Engineer: The target is an HPt domain-containing protein from unclassified Paracoccaceae, possibly just one domain: MTDEILNKRVLGELSEQLSHDTAEMLLTRYEDEANALMTLLNSQQGKDAPVEDLIKDIHKTAGSSAQLGLSAMRHKLNVIEVNVKQQGVDALWSEIDNLNTLWKDSKDAIRNEGFLS

The starting nanobody is: QVQLQESGGGLVQPGGSLTLSCAASGYTEDIYTMGWFRQAPGKENEGVAAIFLRYGVATYADSVKGRFTISRDNAKDTVYLRMNSLKPEDTAIYYCASLNLALLRRSLADYWGQGTQVTVSS

This is the structural model for those sequences.
Amino acid sequence: MTDEILNKRVLGELSEQLSHDTAEMLLTRYEDEANALMTLLNSQQGKDAPVEDLIKDIHKTAGSSAQLGLSAMRHKLNVIEVNVKQQGVDALWSEIDNLNTLWKDSKDAIRNEGFLS
Amino acid sequence: QVQLQESGGGLVQPGGSLTLSCAASGYTEDIYTMGWFRQAPGKENEGVAAIFLRYGVATYADSVKGRFTISRDNAKDTVYLRMNSLKPEDTAIYYCASLNLALLRRSLADYWGQGTQVTVSS
């Protein structure tokens, strides 16, 4: 299913190839990146930032999401990026509450799989 | 568009060492994982090592673990494969690839280099 919050097969394969501890470190760095993005987007600094910088950060986190099986985060961030490019930055602000909710649910899903203590 | 160019292949004696490099050019902002694959004559293409560029985390095939090291220089969009304790069975064409995931599967590769020959003489 392309709408899964978490592709558990990807995480399982990462844990097998890298070890559980290394996969945990990788996901911790991803959590730090995504938390920093969400903090920026929920702040006045984010609202004052050049839209090109916001798009760059969103794009990078979407890529990191894909790599780690965060399928719903990848999809939402990609849609936001496209909509901002086509319709302007207000498309981002209209999605912030939904994105905040998705990120919280995504963190919960990762923790339910035994990562991110 | 992304182009990948390998270098560093050659002939080496068993127990010797080589370092391969792969330079990425073009639109490299969408490259998140790079890796090395190899194909020996009559064998299937197999994954050797991959590195998640943003966080510097590497993965290795069991056959090369402890002998090969993948590393990156993000300032130059370049990855390296240092190969130590080379064996005749390491003889192959080595390909650099960009990957959708930090997993050693050729089906996840978006872009491929042209390949560089590594020959370990018996």

Where do they meet?

Analyst: On the target's helices. Numbered sequentially, the binder's CDR1 reaches target H59, G63 and Q67, while CDR2 covers a hydrophobic patch around target L26 and extends to E33 and K60. CDR3 meets target V10, E13, L14 and Q67. All structures and mutation effects here are computed, not measured.

Engineer: What does Y55->L do in CDR2?

Analyst: The model finds binding far less likely. Tyrosine lies against target L26, R29 and Y30 and hydrogen-bonds to E33. Leucine lacks both ring and hydroxyl, and the candidate cannot be placed reliably.

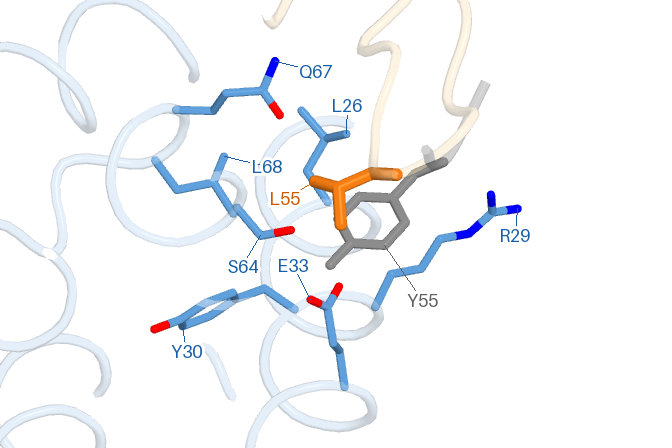
Y55->L, with the old side chain gray, the new orange, and target residues including Y30 and E33 blue. The close-ups each come from a single predicted structure, whose polar contacts are dashed; the description keeps to bonds found in a majority of the models.

Engineer: And L101->Y in CDR3?

Analyst: It is more likely to bind, by the model, and becomes the parent. Like leucine, tyrosine contacts target V10 and Q67. Hydrogen bonds appear elsewhere, from binder R54, A102 and L104 to target S64, Q67 and Q17 respectively, so the ring may seat the loops better.

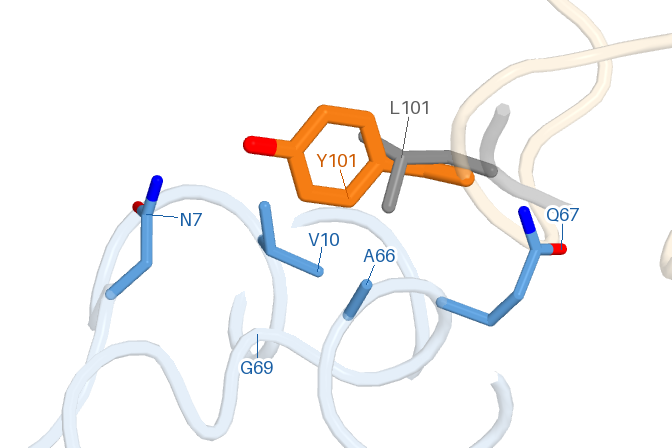
L101->Y beside target V10 and Q67.

Engineer: What about E29->S in CDR1?

Analyst: Predicted binding is essentially unchanged, so the parent stays. Glutamate has no stable partner, and serine only grazes target H59.

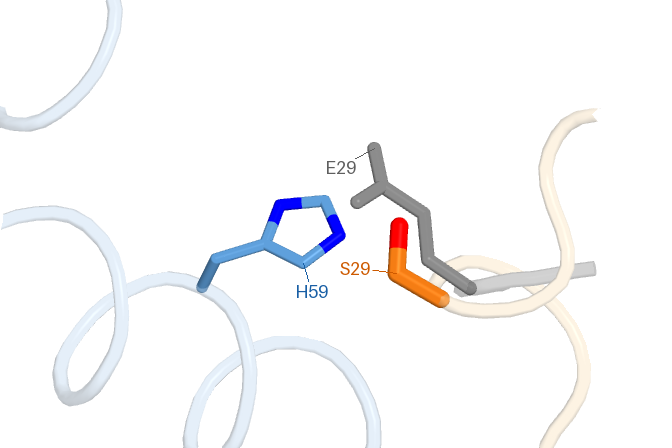
E29->S near target H59.

Engineer: How does Y32->Q/L103->K fare?

Analyst: Binding becomes far less likely in the model, with no dependable arrangement. The parent's Y32 rests on target G63 and Q67, and its L103 on V10, E13, L14 and Q17. Either polar replacement could spoil that packing.

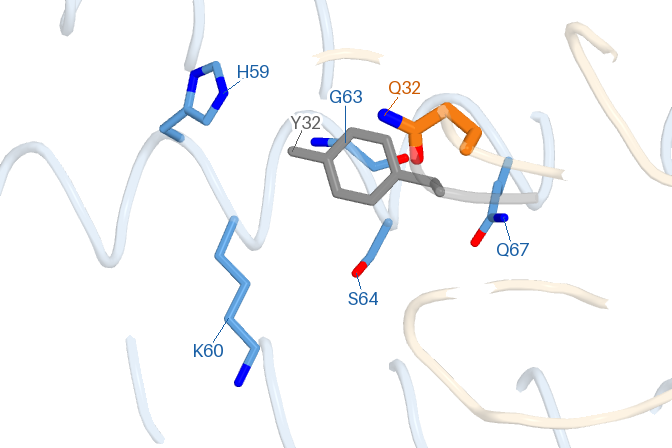
Y32->Q with target G63 and Q67.

Engineer: And Y32->F/R54->L?

Analyst: The model rates this candidate more likely to bind, making it the parent. Phenylalanine keeps target G63 and Q67 and adds K60. Leucine gives up arginine's salt bridge to target E33 and hydrogen bond to S64, but touches K60 without bringing a like charge. Better packing or relieved repulsion could be responsible.

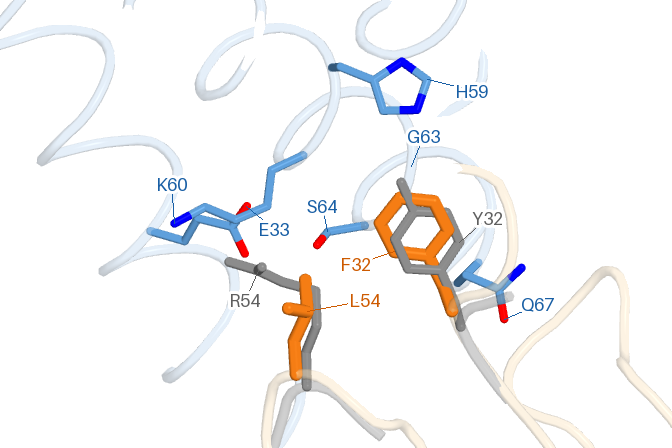
Y32->F/R54->L around target E33, K60 and G63.

Engineer: What happens with N100->Y/R105->F in CDR3?

Analyst: The predicted chance of binding falls sharply. Binder position 100 keeps its backbone hydrogen bond to target Q67, but phenylalanine cannot replace arginine's salt bridge to target E13. Binder A102 also loses a bond to target Q67, so the cause is unresolved.

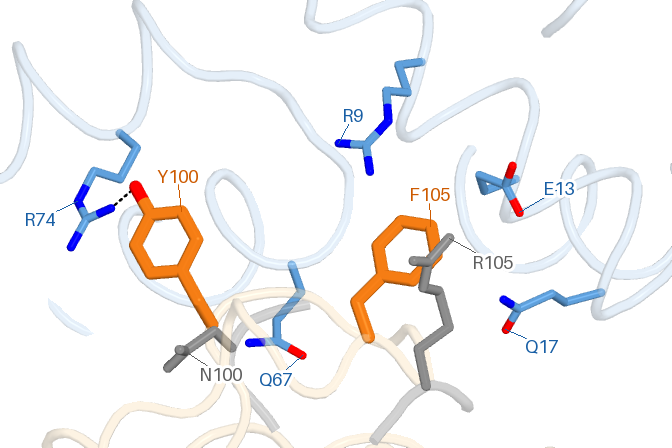
N100->Y/R105->F with target E13 and Q67.

Engineer: And A58->G in CDR2?

Analyst: It is less likely to bind, by the model. Both residues merely brush target L18, but binder L99 loses its backbone hydrogen bond to target Q67. Glycine's flexibility may act indirectly.

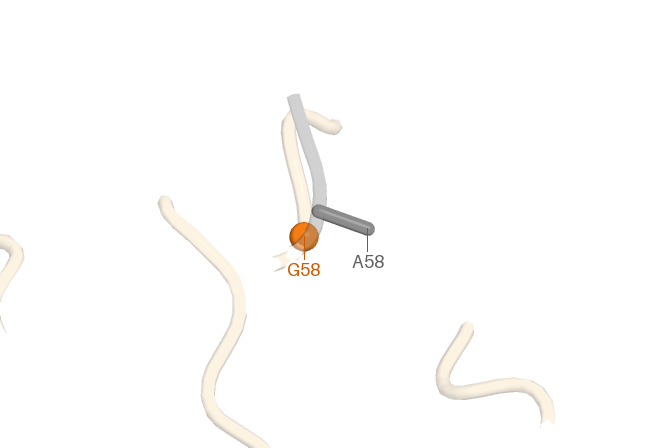
A58->G, with no target residue close enough to draw.

Engineer: What does Y27->W do in CDR1?

Analyst: The model sees no real difference, and the parent stands. Tyrosine only skims target H59, and tryptophan finds no lasting contact.

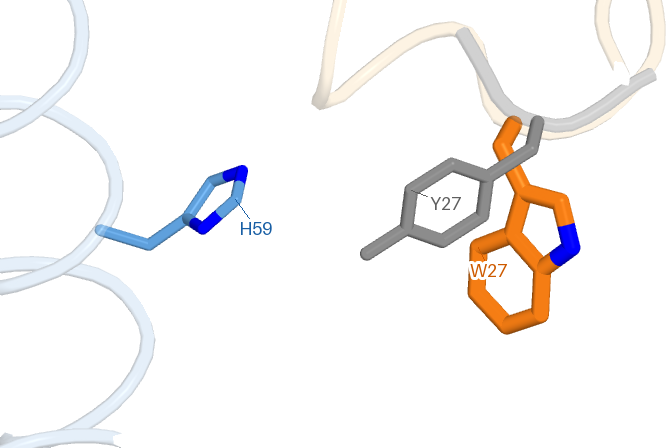
Y27->W near target H59.

Engineer: How about Y101->T/L103->Y?

Analyst: This candidate is predicted to be far less likely to bind and has no trustworthy placement. Threonine removes the ring against target V10 and Q67, while tyrosine may crowd leucine's spot beside target L14.

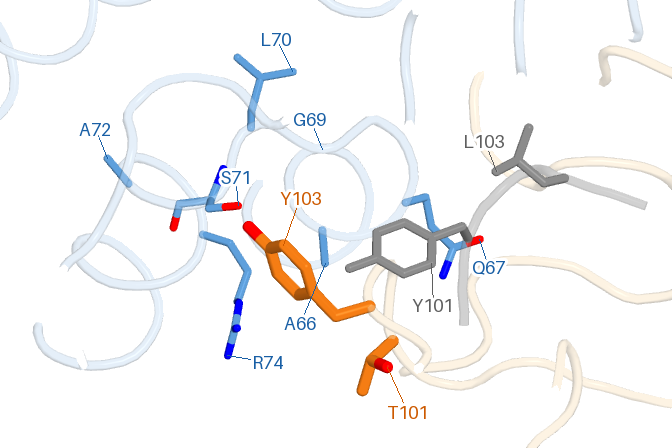
Y101->T/L103->Y laid onto the parent's pose, with target Q67, L70 and R74.

Engineer: And V57->F/L104->N?

Analyst: By the model, binding is much less likely, and the complex is uncertain. Binder V57 sits against target L26, where phenylalanine may be too bulky. Binder L104 bonds to target Q17 through its backbone, leaving asparagine's role unclear.

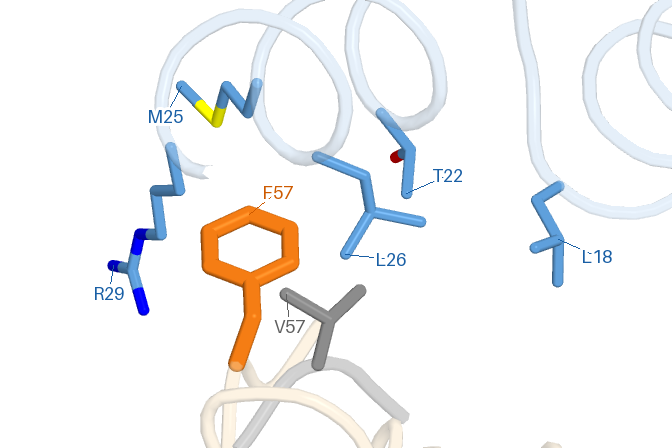
V57->F beside target M25 and L26.

Engineer: What comes of Y27->G/R105->S?

Analyst: Its modelled chance of binding is lower. A faint touch on target H59 disappears, as does the salt bridge to E13. The lost charge pair seems the likelier cause, though glycine could also loosen CDR1.

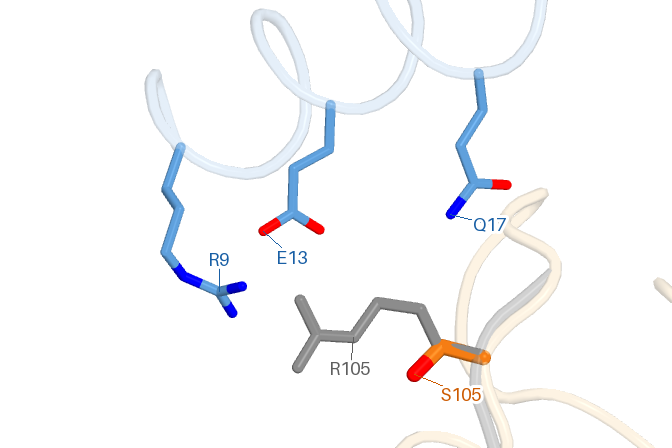
R105->S with target R9, E13 and Q17.

Engineer: And E29->S/A102->L?

Analyst: Binding is more likely, the model indicates, and this becomes the parent. Serine retains a backbone hydrogen bond to target H59. Leucine trades alanine's backbone bonds to target Q67 for hydrophobic contact with L18 and L26. Since E29->S alone is neutral in an earlier parent, leucine probably supplies the gain.

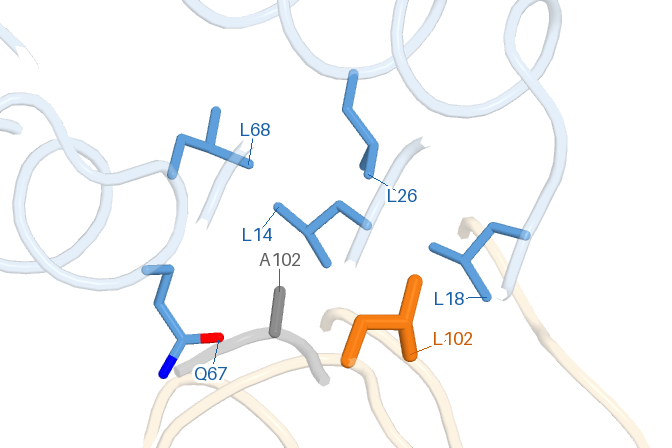
A102->L among target L18, L26 and Q67.

Engineer: What about T33->Q in CDR1?

Analyst: That makes binding far less likely in the prediction. Threonine's hydrogen bond to target Q67 goes, and glutamine hardly reaches target L18. Binder F32 and F52 also lose contact with target K60 and S64 respectively, suggesting that the longer side chain shifts the interface.

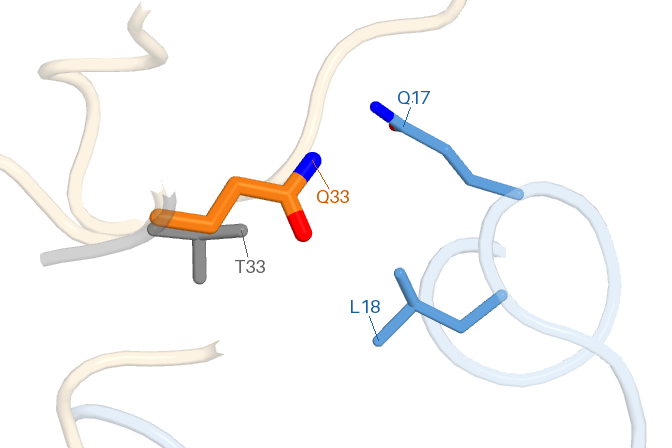
T33->Q near target Q17 and L18, with the parent laid onto the new pose.

Engineer: And Y101->V/L103->V?

Analyst: The model judges it less likely to bind. Binder position 101 keeps target V10 but exchanges Q67 for L14, while position 103 retains its partners. The smaller valines may fill this surface less fully.

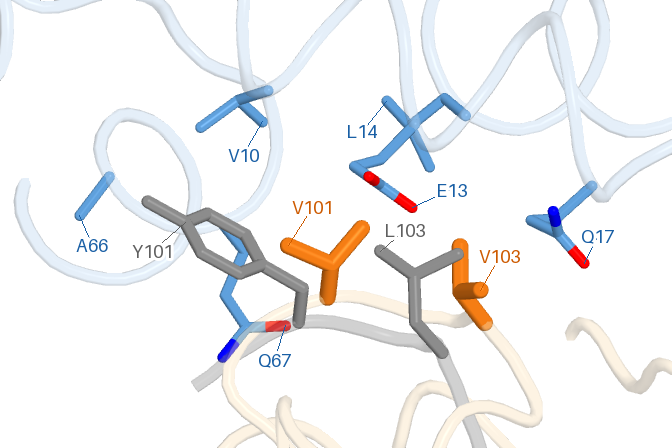
Y101->V/L103->V with target V10, L14 and Q67.

Engineer: How does F32->K/L102->F do?

Analyst: It is far less likely to bind, according to the model. Lysine loses the ring's contact with target K60 and may repel it. Phenylalanine at binder position 102 swaps target L18 for L14 and restores backbone bonds to Q67. Neither mutation can be blamed alone.

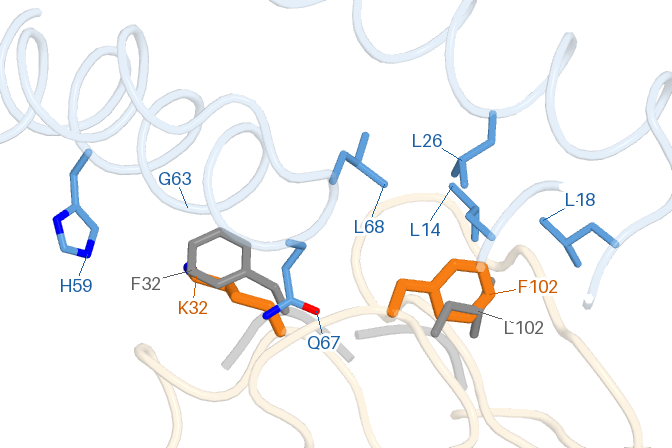
F32->K/L102->F with target L14, L26, G63 and Q67.

Engineer: And Y55->F?

Analyst: The predicted likelihood of binding drops. The ring still lies against target R29 and Y30, but hydrogen bonds to E33 and the Y30 backbone vanish, implying that the hydroxyl matters.

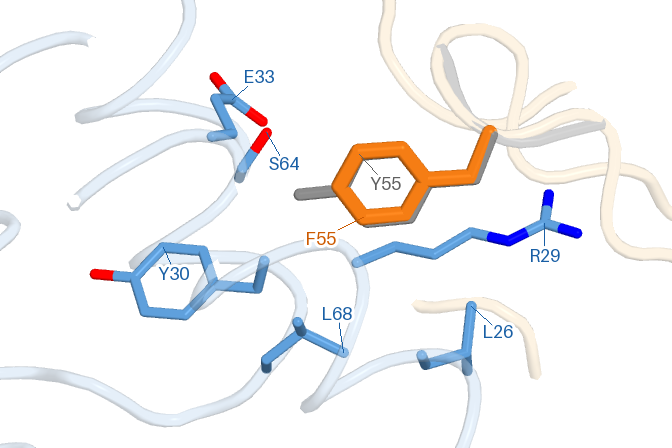
Y55->F beside target R29, Y30 and E33.

Engineer: What about F32->L/Y55->H?

Analyst: The model makes this one much less likely to bind and cannot settle on an orientation. Leucine removes the flat ring over target G63, and histidine is probably too short to reproduce tyrosine's bonds to target Y30 and E33.

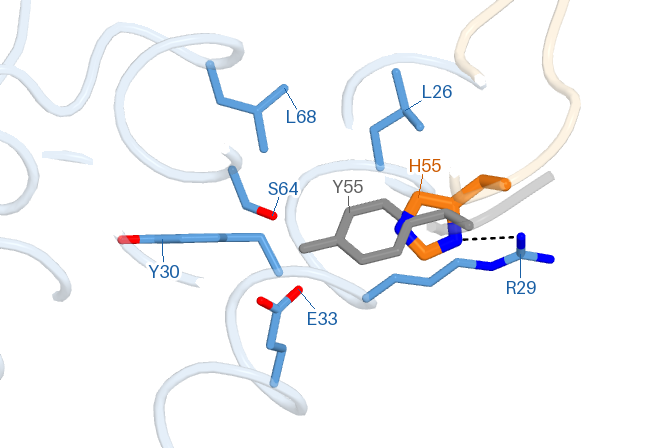
Y55->H with target Y30 and E33.

Engineer: And F52->L/Y55->K?

Analyst: Its computed chance of binding is far lower, with no convincing complex. The parent's F52 contacts target L26, S64 and Q67, and its Y55 holds R29, Y30 and E33. Removing both rings plausibly undermines CDR2's packing.

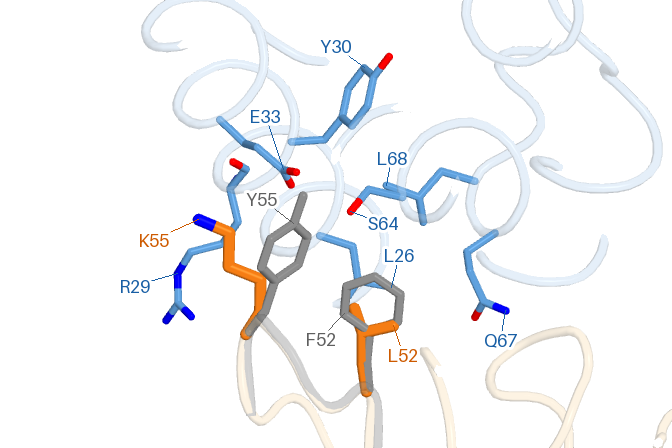
F52->L/Y55->K laid onto the parent's pose, with target L26, E33 and Q67.

Engineer: Which design is best overall?

Analyst: The one carrying E29->S/Y32->F/R54->L/L101->Y/A102->L. By the model, it is far more likely to bind than the start, and its interface is confidently predicted.

Its sequence is: QVQLQESGGGLVQPGGSLTLSCAASGYTSDIFTMGWFRQAPGKENEGVAAIFLLYGVATYADSVKGRFTISRDNAKDTVYLRMNSLKPEDTAIYYCASLNYLLLRRSLADYWGQGTQVTVSS

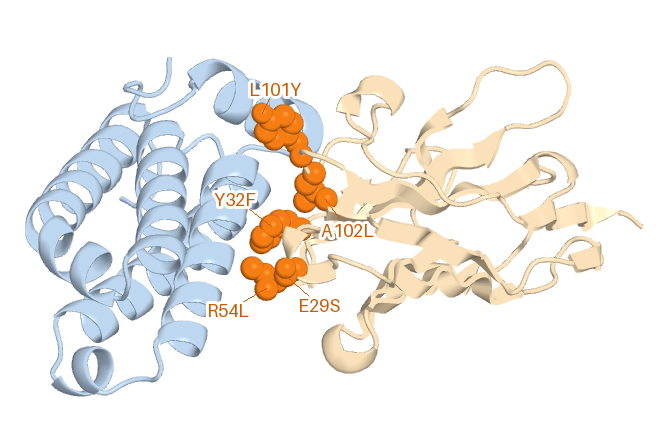
The whole complex, with the target pale blue, the binder pale orange and mutated side chains as orange spheres.

Engineer: What does this target want from a binder?

Analyst: The predictions favor hydrophobic packing anchored by specific polar contacts. The clearest are binder Y55, whose ring and hydroxyl engage target Y30 and E33, and the short, polar T33, which bonds to target Q67.

They also favor binder aromatics at 32, 52 and 101 around target Q67, leucines at 102 and 103 against target L14, L18 and L26, an uncharged residue at 54 beside target K60, and arginine at 105 opposite target E13. Except at 101, those preferences rest on paired mutations and are less certain.

Binder positions 27 and 29 tolerate some change. The predictions argue against replacing Y55, lengthening T33 or placing glycine at 58 and, more tentatively, against lysine at 32 or 103 and extra bulk at 57.